# Nanobody variants against a bacterial polymerase beta nucleotidyltransferase domain-containing protein

Target sequence: MNIDNLTRDSIKQEIVKCLSGEGEIRKIVIFGSFIKSCDPHDIDIAVFEDSADSYLTLALKYRQKMRLLSRRIPVDVFPLRTGVHEASFLVEVEKGEVIYEK

Starting nanobody (VHH): EVQLLESGGGEVQPGGSLRLSCAASGFTIIAPMESWYRQAPGKQREWVSTIFDNGKTFYAESVKGRFTISRDNAKNTLYLQMSSLRAEDTAVYYCAKIVDTLDDFGTYYGAKIYWGQGTLVTVKP

Co-folded model of the target and the binder:
Amino acid sequence: MNIDNLTRDSIKQEIVKCLSGEGEIRKIVIFGSFIKSCDPHDIDIAVFEDSADSYLTLALKYRQKMRLLSRRIPVDVFPLRTGVHEASFLVEVEKGEVIYEK
Amino acid sequence: EVQLLESGGGEVQPGGSLRLSCAASGFTIIAPMESWYRQAPGKQREWVSTIFDNGKTFYAESVKGRFTISRDNAKNTLYLQMSSLRAEDTAVYYCAKIVDTLDDFGTYYGAKIYWGQGTLVTVKP
């Protein structure tokens, strides 16, 4: 899918709108092919959070909040604990775009 | 006691292939995020690849197209299929698993990284 800049900005704003109401979320980073390519296959989103809930509970919650967007383009959500961000795949996330931060 | 045991390392010619395995023992947990790292002599540890519980995979640029990460949930084993190996791939390879941690009362305290002991891959000149 070839996506222009106006459509990209609309998608970013929609993600923030869907997720920013969750009090545990500290930062949202969009990364992967959506940032690197004019023809992305999906949207990859890292959600940095300090929740008392498990990874799977958060992943299901965030995926549900973005279900309408997911009908237009696949969305993969990766909840990340602030204390576990070191030395993992964060190199790819660091190449991404911060679209929300408290 | 969770233990991670890597295997499958060894010596190989340039252009060759190896498959690394990382078996978890002690209890069965499907970690949300499992990774391979490597450390070449005299270098800092570098990230190689990650697989998430939803099957999504990510690779360092230096290994894209040559390495494939996968997982067998029934065996609780993480794999790294390496092909088109180069001298620059010579390193000790480590697996890592990130799991949620809970206190004695079941309250979430964050996540912890478990590391394996490492398996050596040597690509001959």

The target site has an aromatic patch (Phe31, Phe78, Phe89) beside an acidic cluster (Asp42, Asp44, Asp76). It also takes in Ala52 to Leu56 and the stretch from Arg81 to Glu86. Numbering is sequential along each chain and follows no antibody scheme.

Every structure and binding outcome here is a computational prediction, not an experimental measurement. Each step makes replacements in the parent sequence, the best nanobody so far, and is compared with it.

## p.Met33Thr + p.Lys56Met

This pair is disfavored by the calculation. In the parent, CDR2 Lys56 forms salt bridges with target Asp42, Asp44 and Asp76 and rests against Phe78, while CDR1 Met33 only grazes target Phe89. The variant cannot be placed reliably. Losing the positive charge beside the acidic cluster is a plausible cause, although the replacements are not tested separately.

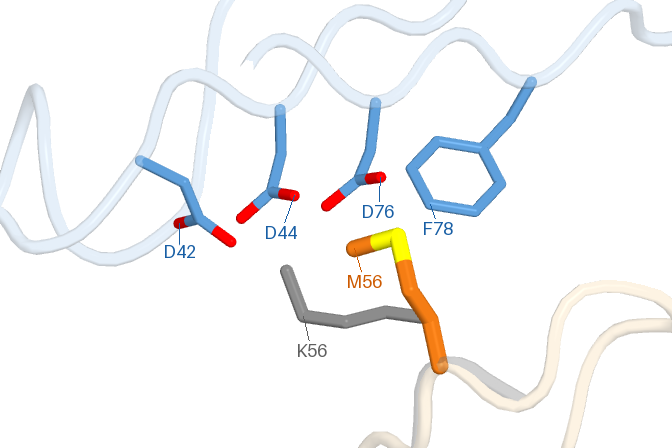
p.Lys56Met near target Asp42, Asp44, Asp76 and Phe78, with the old side chain gray, the new one orange and target residues blue. Only one of the repeated predictions is pictured each time, with dashes for its possible hydrogen bonds; the text goes by what most predictions agree on, which may be fewer bonds.

## p.Phe58Asn + p.Asp100Asn + p.Tyr108Val

The variant scores below the parent sequence. Binder Phe58 normally covers the target's aromatic patch. In CDR3, Asp100 hydrogen-bonds to the backbone of target Tyr55 and pairs with Arg81, while binder Tyr108 contacts target Ala52 and hydrogen-bonds to Arg81. Two rings and a charge disappear together, and without a dependable model none can be singled out.

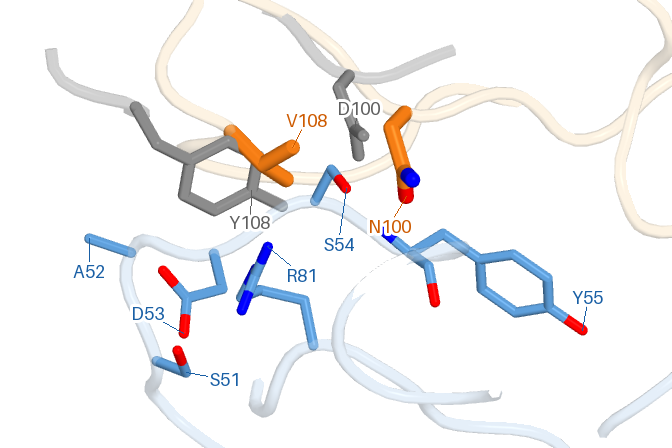
p.Tyr108Val + p.Asp100Asn beside target Ala52, Tyr55 and Arg81.

## p.Phe52Ile + p.Lys56Tyr

These replacements underperform in silico. The parent's Phe52 lies against target Phe78 and Phe89, where isoleucine would offer less flat surface, and tyrosine cannot reproduce the salt bridges of binder Lys56. Both explanations are inferences, since the variant's binding geometry is uncertain.

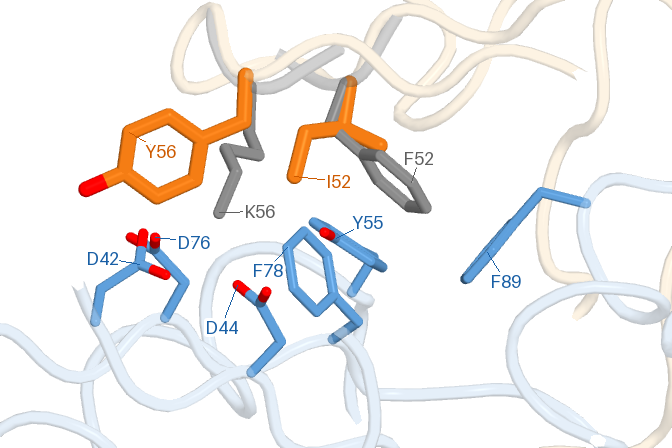
p.Lys56Tyr + p.Phe52Ile overlaid on the parent pose, with target Asp44, Asp76, Phe78 and Phe89.

## p.Asp100Pro + p.Ala111Val

The modelled interface deteriorates with this pair. Proline cannot make the polar links from binder Asp100 to target Tyr55 and Arg81, and it restricts the backbone. Valine adds bulk where binder Ala111 meets target Val84. Either might disturb CDR3, but no trustworthy complex emerges to show how.

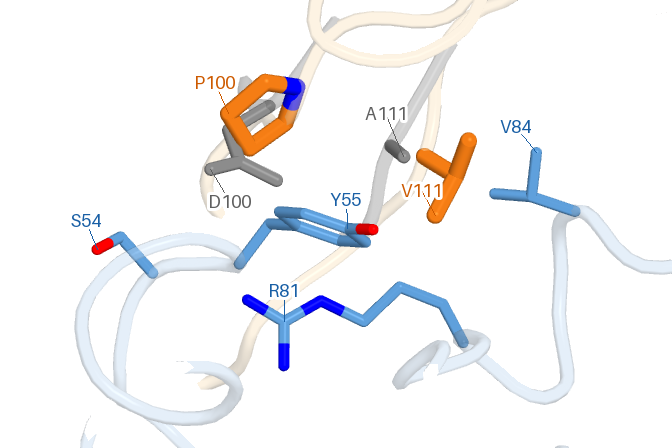
p.Asp100Pro + p.Ala111Val overlaid on the parent pose, with target Tyr55, Arg81 and Val84.

## p.Asp53Ile

This single replacement is favored by the calculation and enters the parent sequence. CDR2 Asp53 only brushes target Tyr55 and Leu56, whereas isoleucine packs against Leu56. Elsewhere, binder Ile98 gains contact with target His85. A branched hydrocarbon probably suits this nonpolar spot better than a carboxylate, which is costly to withdraw from water.

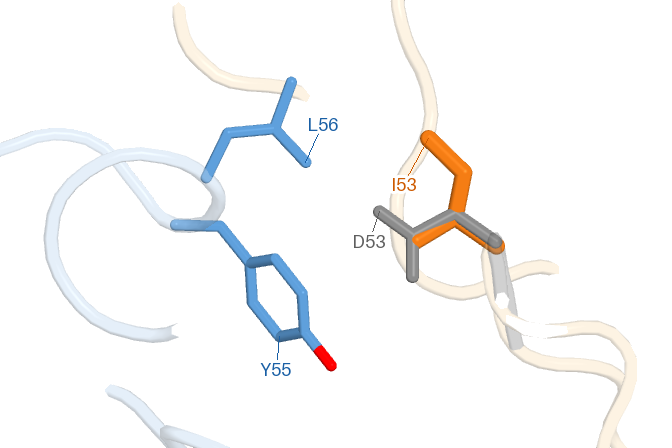
p.Asp53Ile beside target Tyr55 and Leu56.

## p.Asp100Ala + p.Asp103Gly + p.Ala111Gln

The combination is predicted to be damaging. Binder Asp100 now touches target Ser54 as well as Tyr55 and Arg81, and alanine removes its polar group. Binder Asp103 has no stable partner, and Ala111 scarcely reaches target Arg81. That makes position 100 the likeliest contributor, though the variant's placement is unresolved.

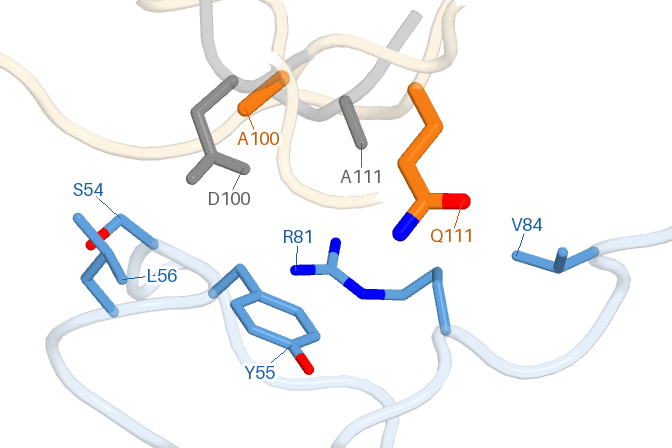
p.Asp100Ala + p.Ala111Gln with target Ser54, Tyr55, Arg81 and Val84.

## p.Asp100Ala + p.Tyr108Arg

This step scores far below the parent sequence. Target Arg81 is held in the parent by a salt bridge from binder Asp100 and a hydrogen bond from binder Tyr108. Replacing both partners while adding a positive charge may leave that arginine uncompensated, but there is no reliable structure to confirm it.

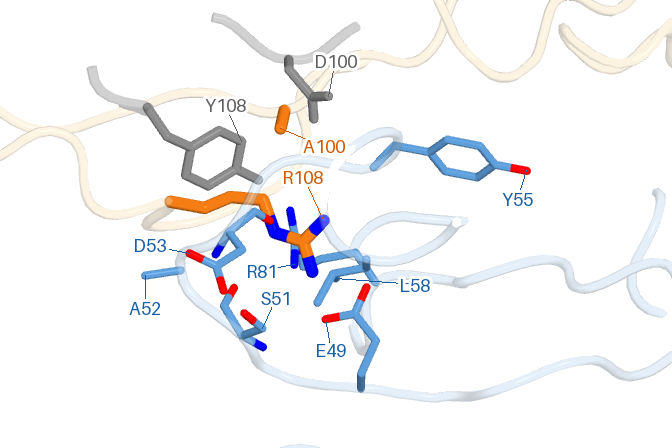
p.Tyr108Arg + p.Asp100Ala overlaid on the parent pose, with target Glu49, Ala52, Tyr55 and Arg81.

## p.Asn54Tyr + p.Lys56Ser + p.Asp100Asn

The calculation strongly disfavors this variant. Binder Asn54 sits at the fringe of target Asp76 and Phe78, where tyrosine would need more room. The other replacements neutralize the binder's partners for the acidic cluster and for target Arg81. Losing salt bridges in separate parts of the site may explain why no clear docking arrangement is found.

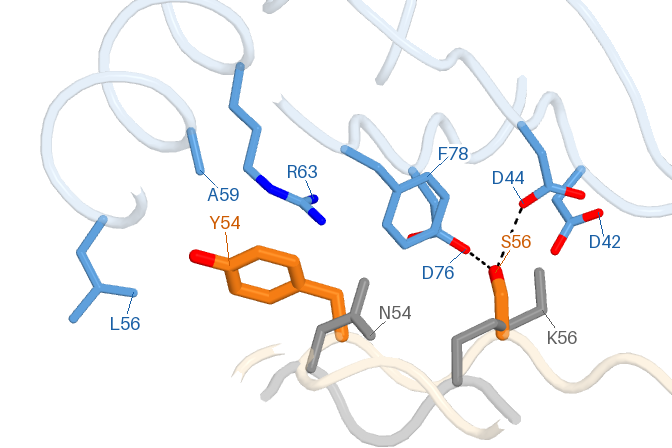
p.Lys56Ser + p.Asn54Tyr near target Asp42, Asp44, Asp76 and Phe78.

## p.Pro32Tyr + p.Asp100Ala

The pair underperforms in silico by a wide margin. Both parent residues engage target Tyr55, CDR1 Pro32 by packing and Asp100 by a hydrogen bond to its backbone. A bulky ring at one position and a short methyl at the other may spoil that fit, although the new contacts cannot be assigned.

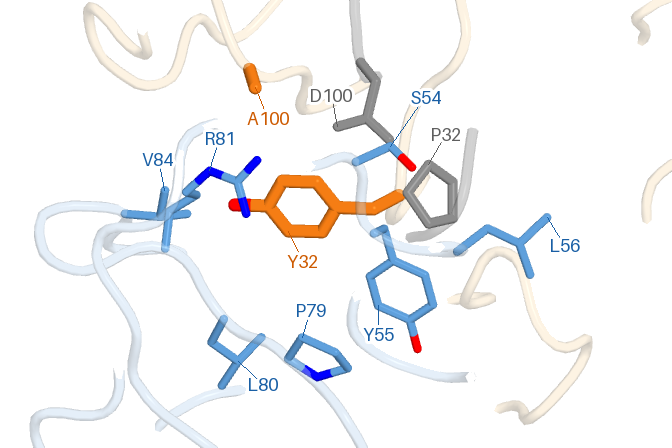
p.Pro32Tyr + p.Asp100Ala around target Tyr55, Leu56 and Arg81.

## p.Ile98Val + p.Tyr108Arg

The modelled interface improves, and both replacements are carried forward. Like the tyrosine, binder Arg108 lies against target Ala52 and Arg81. It adds a salt bridge to target Glu49 and hydrogen bonds to the Ala52 and Asp53 backbone, which may outweigh the like charge of Arg81. The backbone of binder Tyr109 also bonds to that arginine, while Val98 largely loses touch with target His85.

The same Arg108 scores far lower when paired with p.Asp100Ala, so that earlier result is unlikely to reflect the arginine alone.

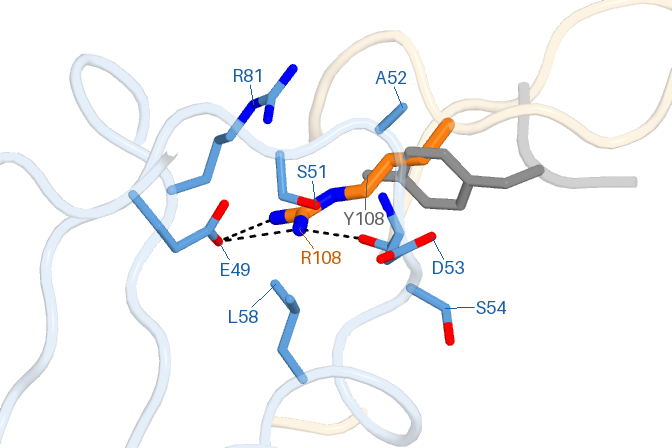
p.Tyr108Arg among target Glu49, Ala52, Asp53 and Arg81.

## p.Lys56Arg

This replacement is predicted to be tolerated, scoring about level with the parent sequence, which keeps lysine. Arginine retains the salt bridges to target Asp44 and Asp76 and the contact with Phe78, but not the bridge to Asp42. Positive charge on a long side chain appears to matter more than its exact shape.

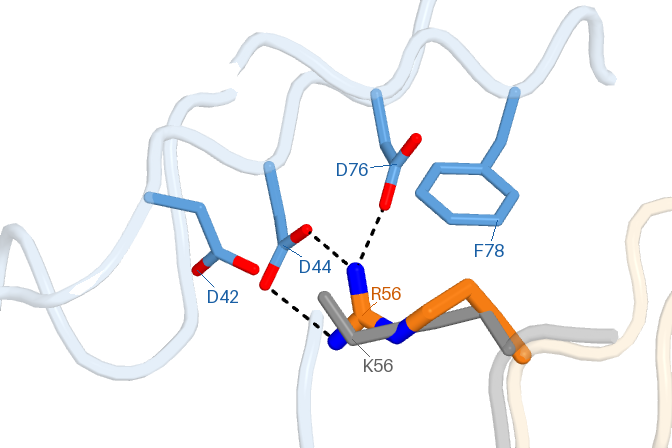
p.Lys56Arg with target Asp42, Asp44, Asp76 and Phe78.

## p.Ile53Thr + p.Phe58Tyr + p.Tyr109Trp

These replacements are predicted to be severely damaging. Threonine reduces the nonpolar surface that binder Ile53 now presents to target Tyr55. Tyrosine adds a hydroxyl where binder Phe58 fits against target Phe31, Asp44 and Phe78. Tryptophan enlarges binder residue 109, whose backbone bonds to target Arg81. Crowding or misplaced polarity could be responsible, but the model is too uncertain to say.

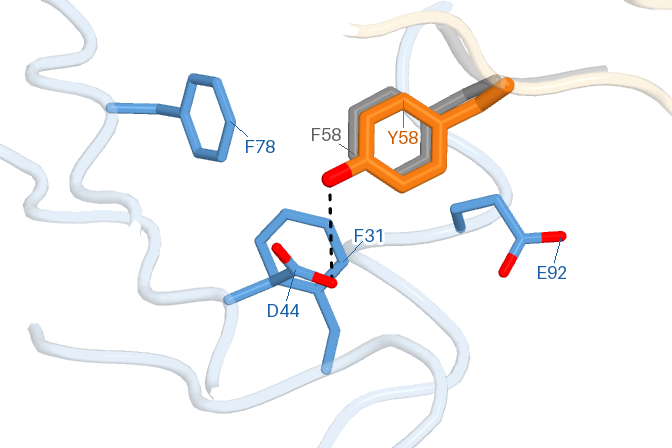
p.Phe58Tyr beside target Phe31, Asp44, Phe78 and Glu92.

## p.Val98Arg + p.Thr107Asn

The variant outperforms the parent sequence in silico and takes its place. Binder Val98 only skims target Val84 and His85, whereas arginine reaches Leu80 and Phe89 and hydrogen-bonds to the Arg81 backbone. Binder Asn107 contacts target Ala52 more fully than threonine does. Binder Met33 also gains target Leu80 and Leu90, while framework Trp47 loses packing with target Ser88 and Phe89. The longer reach may help, but neither replacement is isolated.

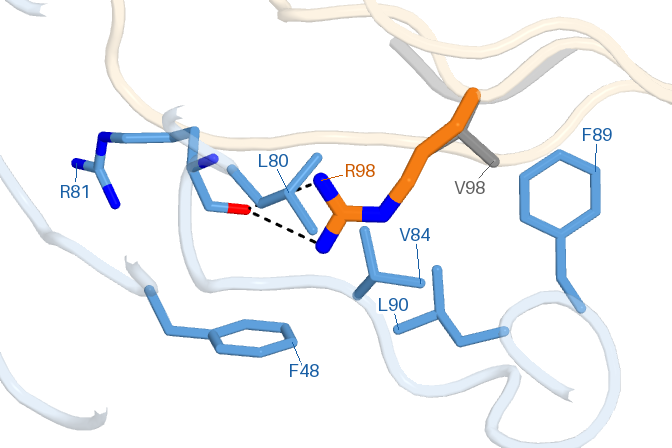
p.Val98Arg in the variant's pose, with target Leu80, Arg81 and Phe89.

## p.Arg98Ile + p.Asp100Tyr + p.Gly110Thr

This combination scores above the parent sequence and is retained. The pose shifts, and binder residue 98 trades the arginine's contacts for packing against target His85. Binder Asp100 has by now only marginal contact with target Tyr55 and Arg81; tyrosine rests against both and against Ser54. Binder Thr110 has no steady partner, where glycine skirts target Arg81 and Thr82, but neighboring binder Tyr109 settles along target Ala52 to Ser54.

Position 100 therefore seems not to require a charge in this setting. A ring may supply packing that alanine, asparagine and proline cannot.

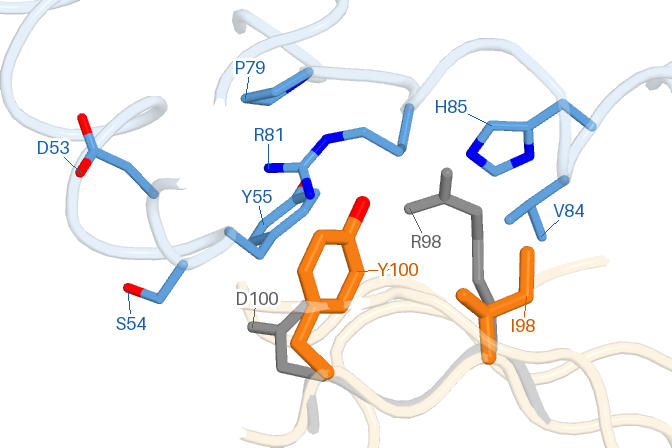
p.Arg98Ile + p.Asp100Tyr in the variant's pose, with target Ser54, Tyr55, Arg81 and His85.

## p.Tyr59Asn + p.Ile98Ser

The pair is predicted to be advantageous and joins the parent sequence. Binder residue 59 gives up a faint contact with target Glu92, and Ser98 hardly reaches target His85, which isoleucine packs against. Binder Ile113 gains contact with target Val84, but the contacts do not clearly explain the improvement.

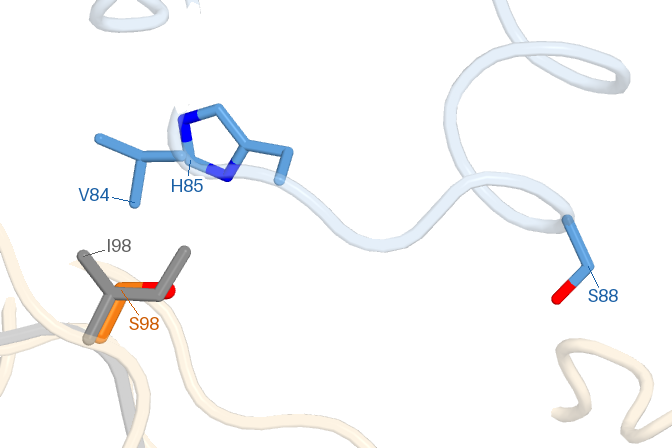
p.Ile98Ser near target Val84, His85 and Ser88.

## p.Asn59Tyr + p.Val99Gly

The modelled interface deteriorates sharply, so the parent sequence stands. Restored binder Tyr59 just grazes target Glu92, and binder residue 99 makes no steady contact as valine or glycine. Among other small rearrangements, binder Tyr100 loses target Ser54. These changes hardly account for so large a drop. Glycine may loosen CDR3, though it is not tested alone.

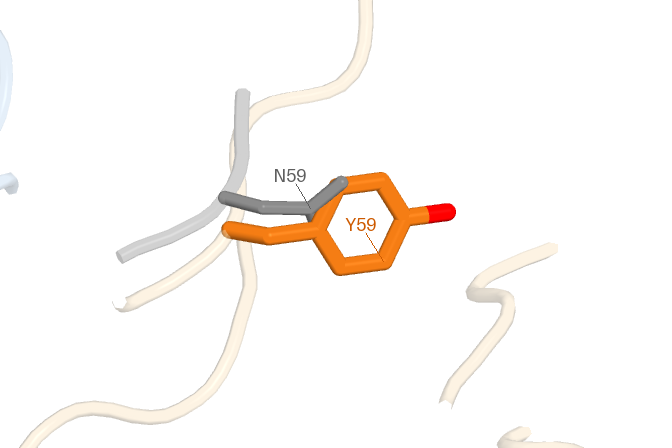
p.Asn59Tyr, with no target residue close enough to be drawn.

## The resulting design

The best variant overall carries p.Asp53Ile + p.Tyr59Asn + p.Ile98Ser + p.Asp100Tyr + p.Thr107Asn + p.Tyr108Arg + p.Gly110Thr. It scores far above the starting nanobody, and its interface is predicted with confidence.

Final sequence: EVQLLESGGGEVQPGGSLRLSCAASGFTIIAPMESWYRQAPGKQREWVSTIFINGKTFNAESVKGRFTISRDNAKNTLYLQMSSLRAEDTAVYYCAKSVYTLDDFGNRYTAKIYWGQGTLVTVKP

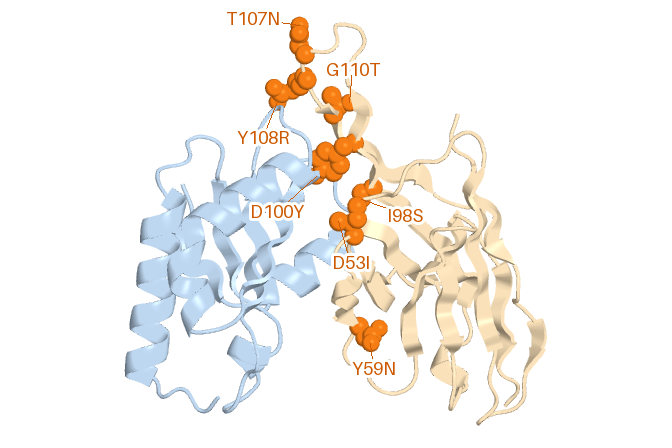
The whole final complex, with the target pale blue, the binder pale orange and side chains that differ from the start as orange spheres.

## What the predictions favor

In CDR2, the predictions favor lysine or arginine at binder position 56 for the acidic cluster, and phenylalanines at 52 and 58 for the aromatic patch. Nonpolar Ile53, the only gain shown by a single replacement, covers target Tyr55 and Leu56, with binder Pro32 also against Tyr55.

In CDR3, the favored arrangement has Tyr100, Arg108 and Tyr109 along target Ala52 to Tyr55 and Arg81, although Arg108 finally keeps only its packing with Ala52. Binder Ala111 and Ile113 meet target Val84, and position 98 accepts quite different side chains in combination with other replacements. The framework contributes too: Tyr37 and Trp47 contact target Phe89, while binder Arg45 and Glu61 pair with target Glu86 and Lys36, respectively.

The calculations argue against neutralizing binder position 56, replacing Phe52 or Phe58, putting alanine, asparagine or proline at 100, and putting glycine at 99. Each of these cautions rests on combined replacements and remains an inference.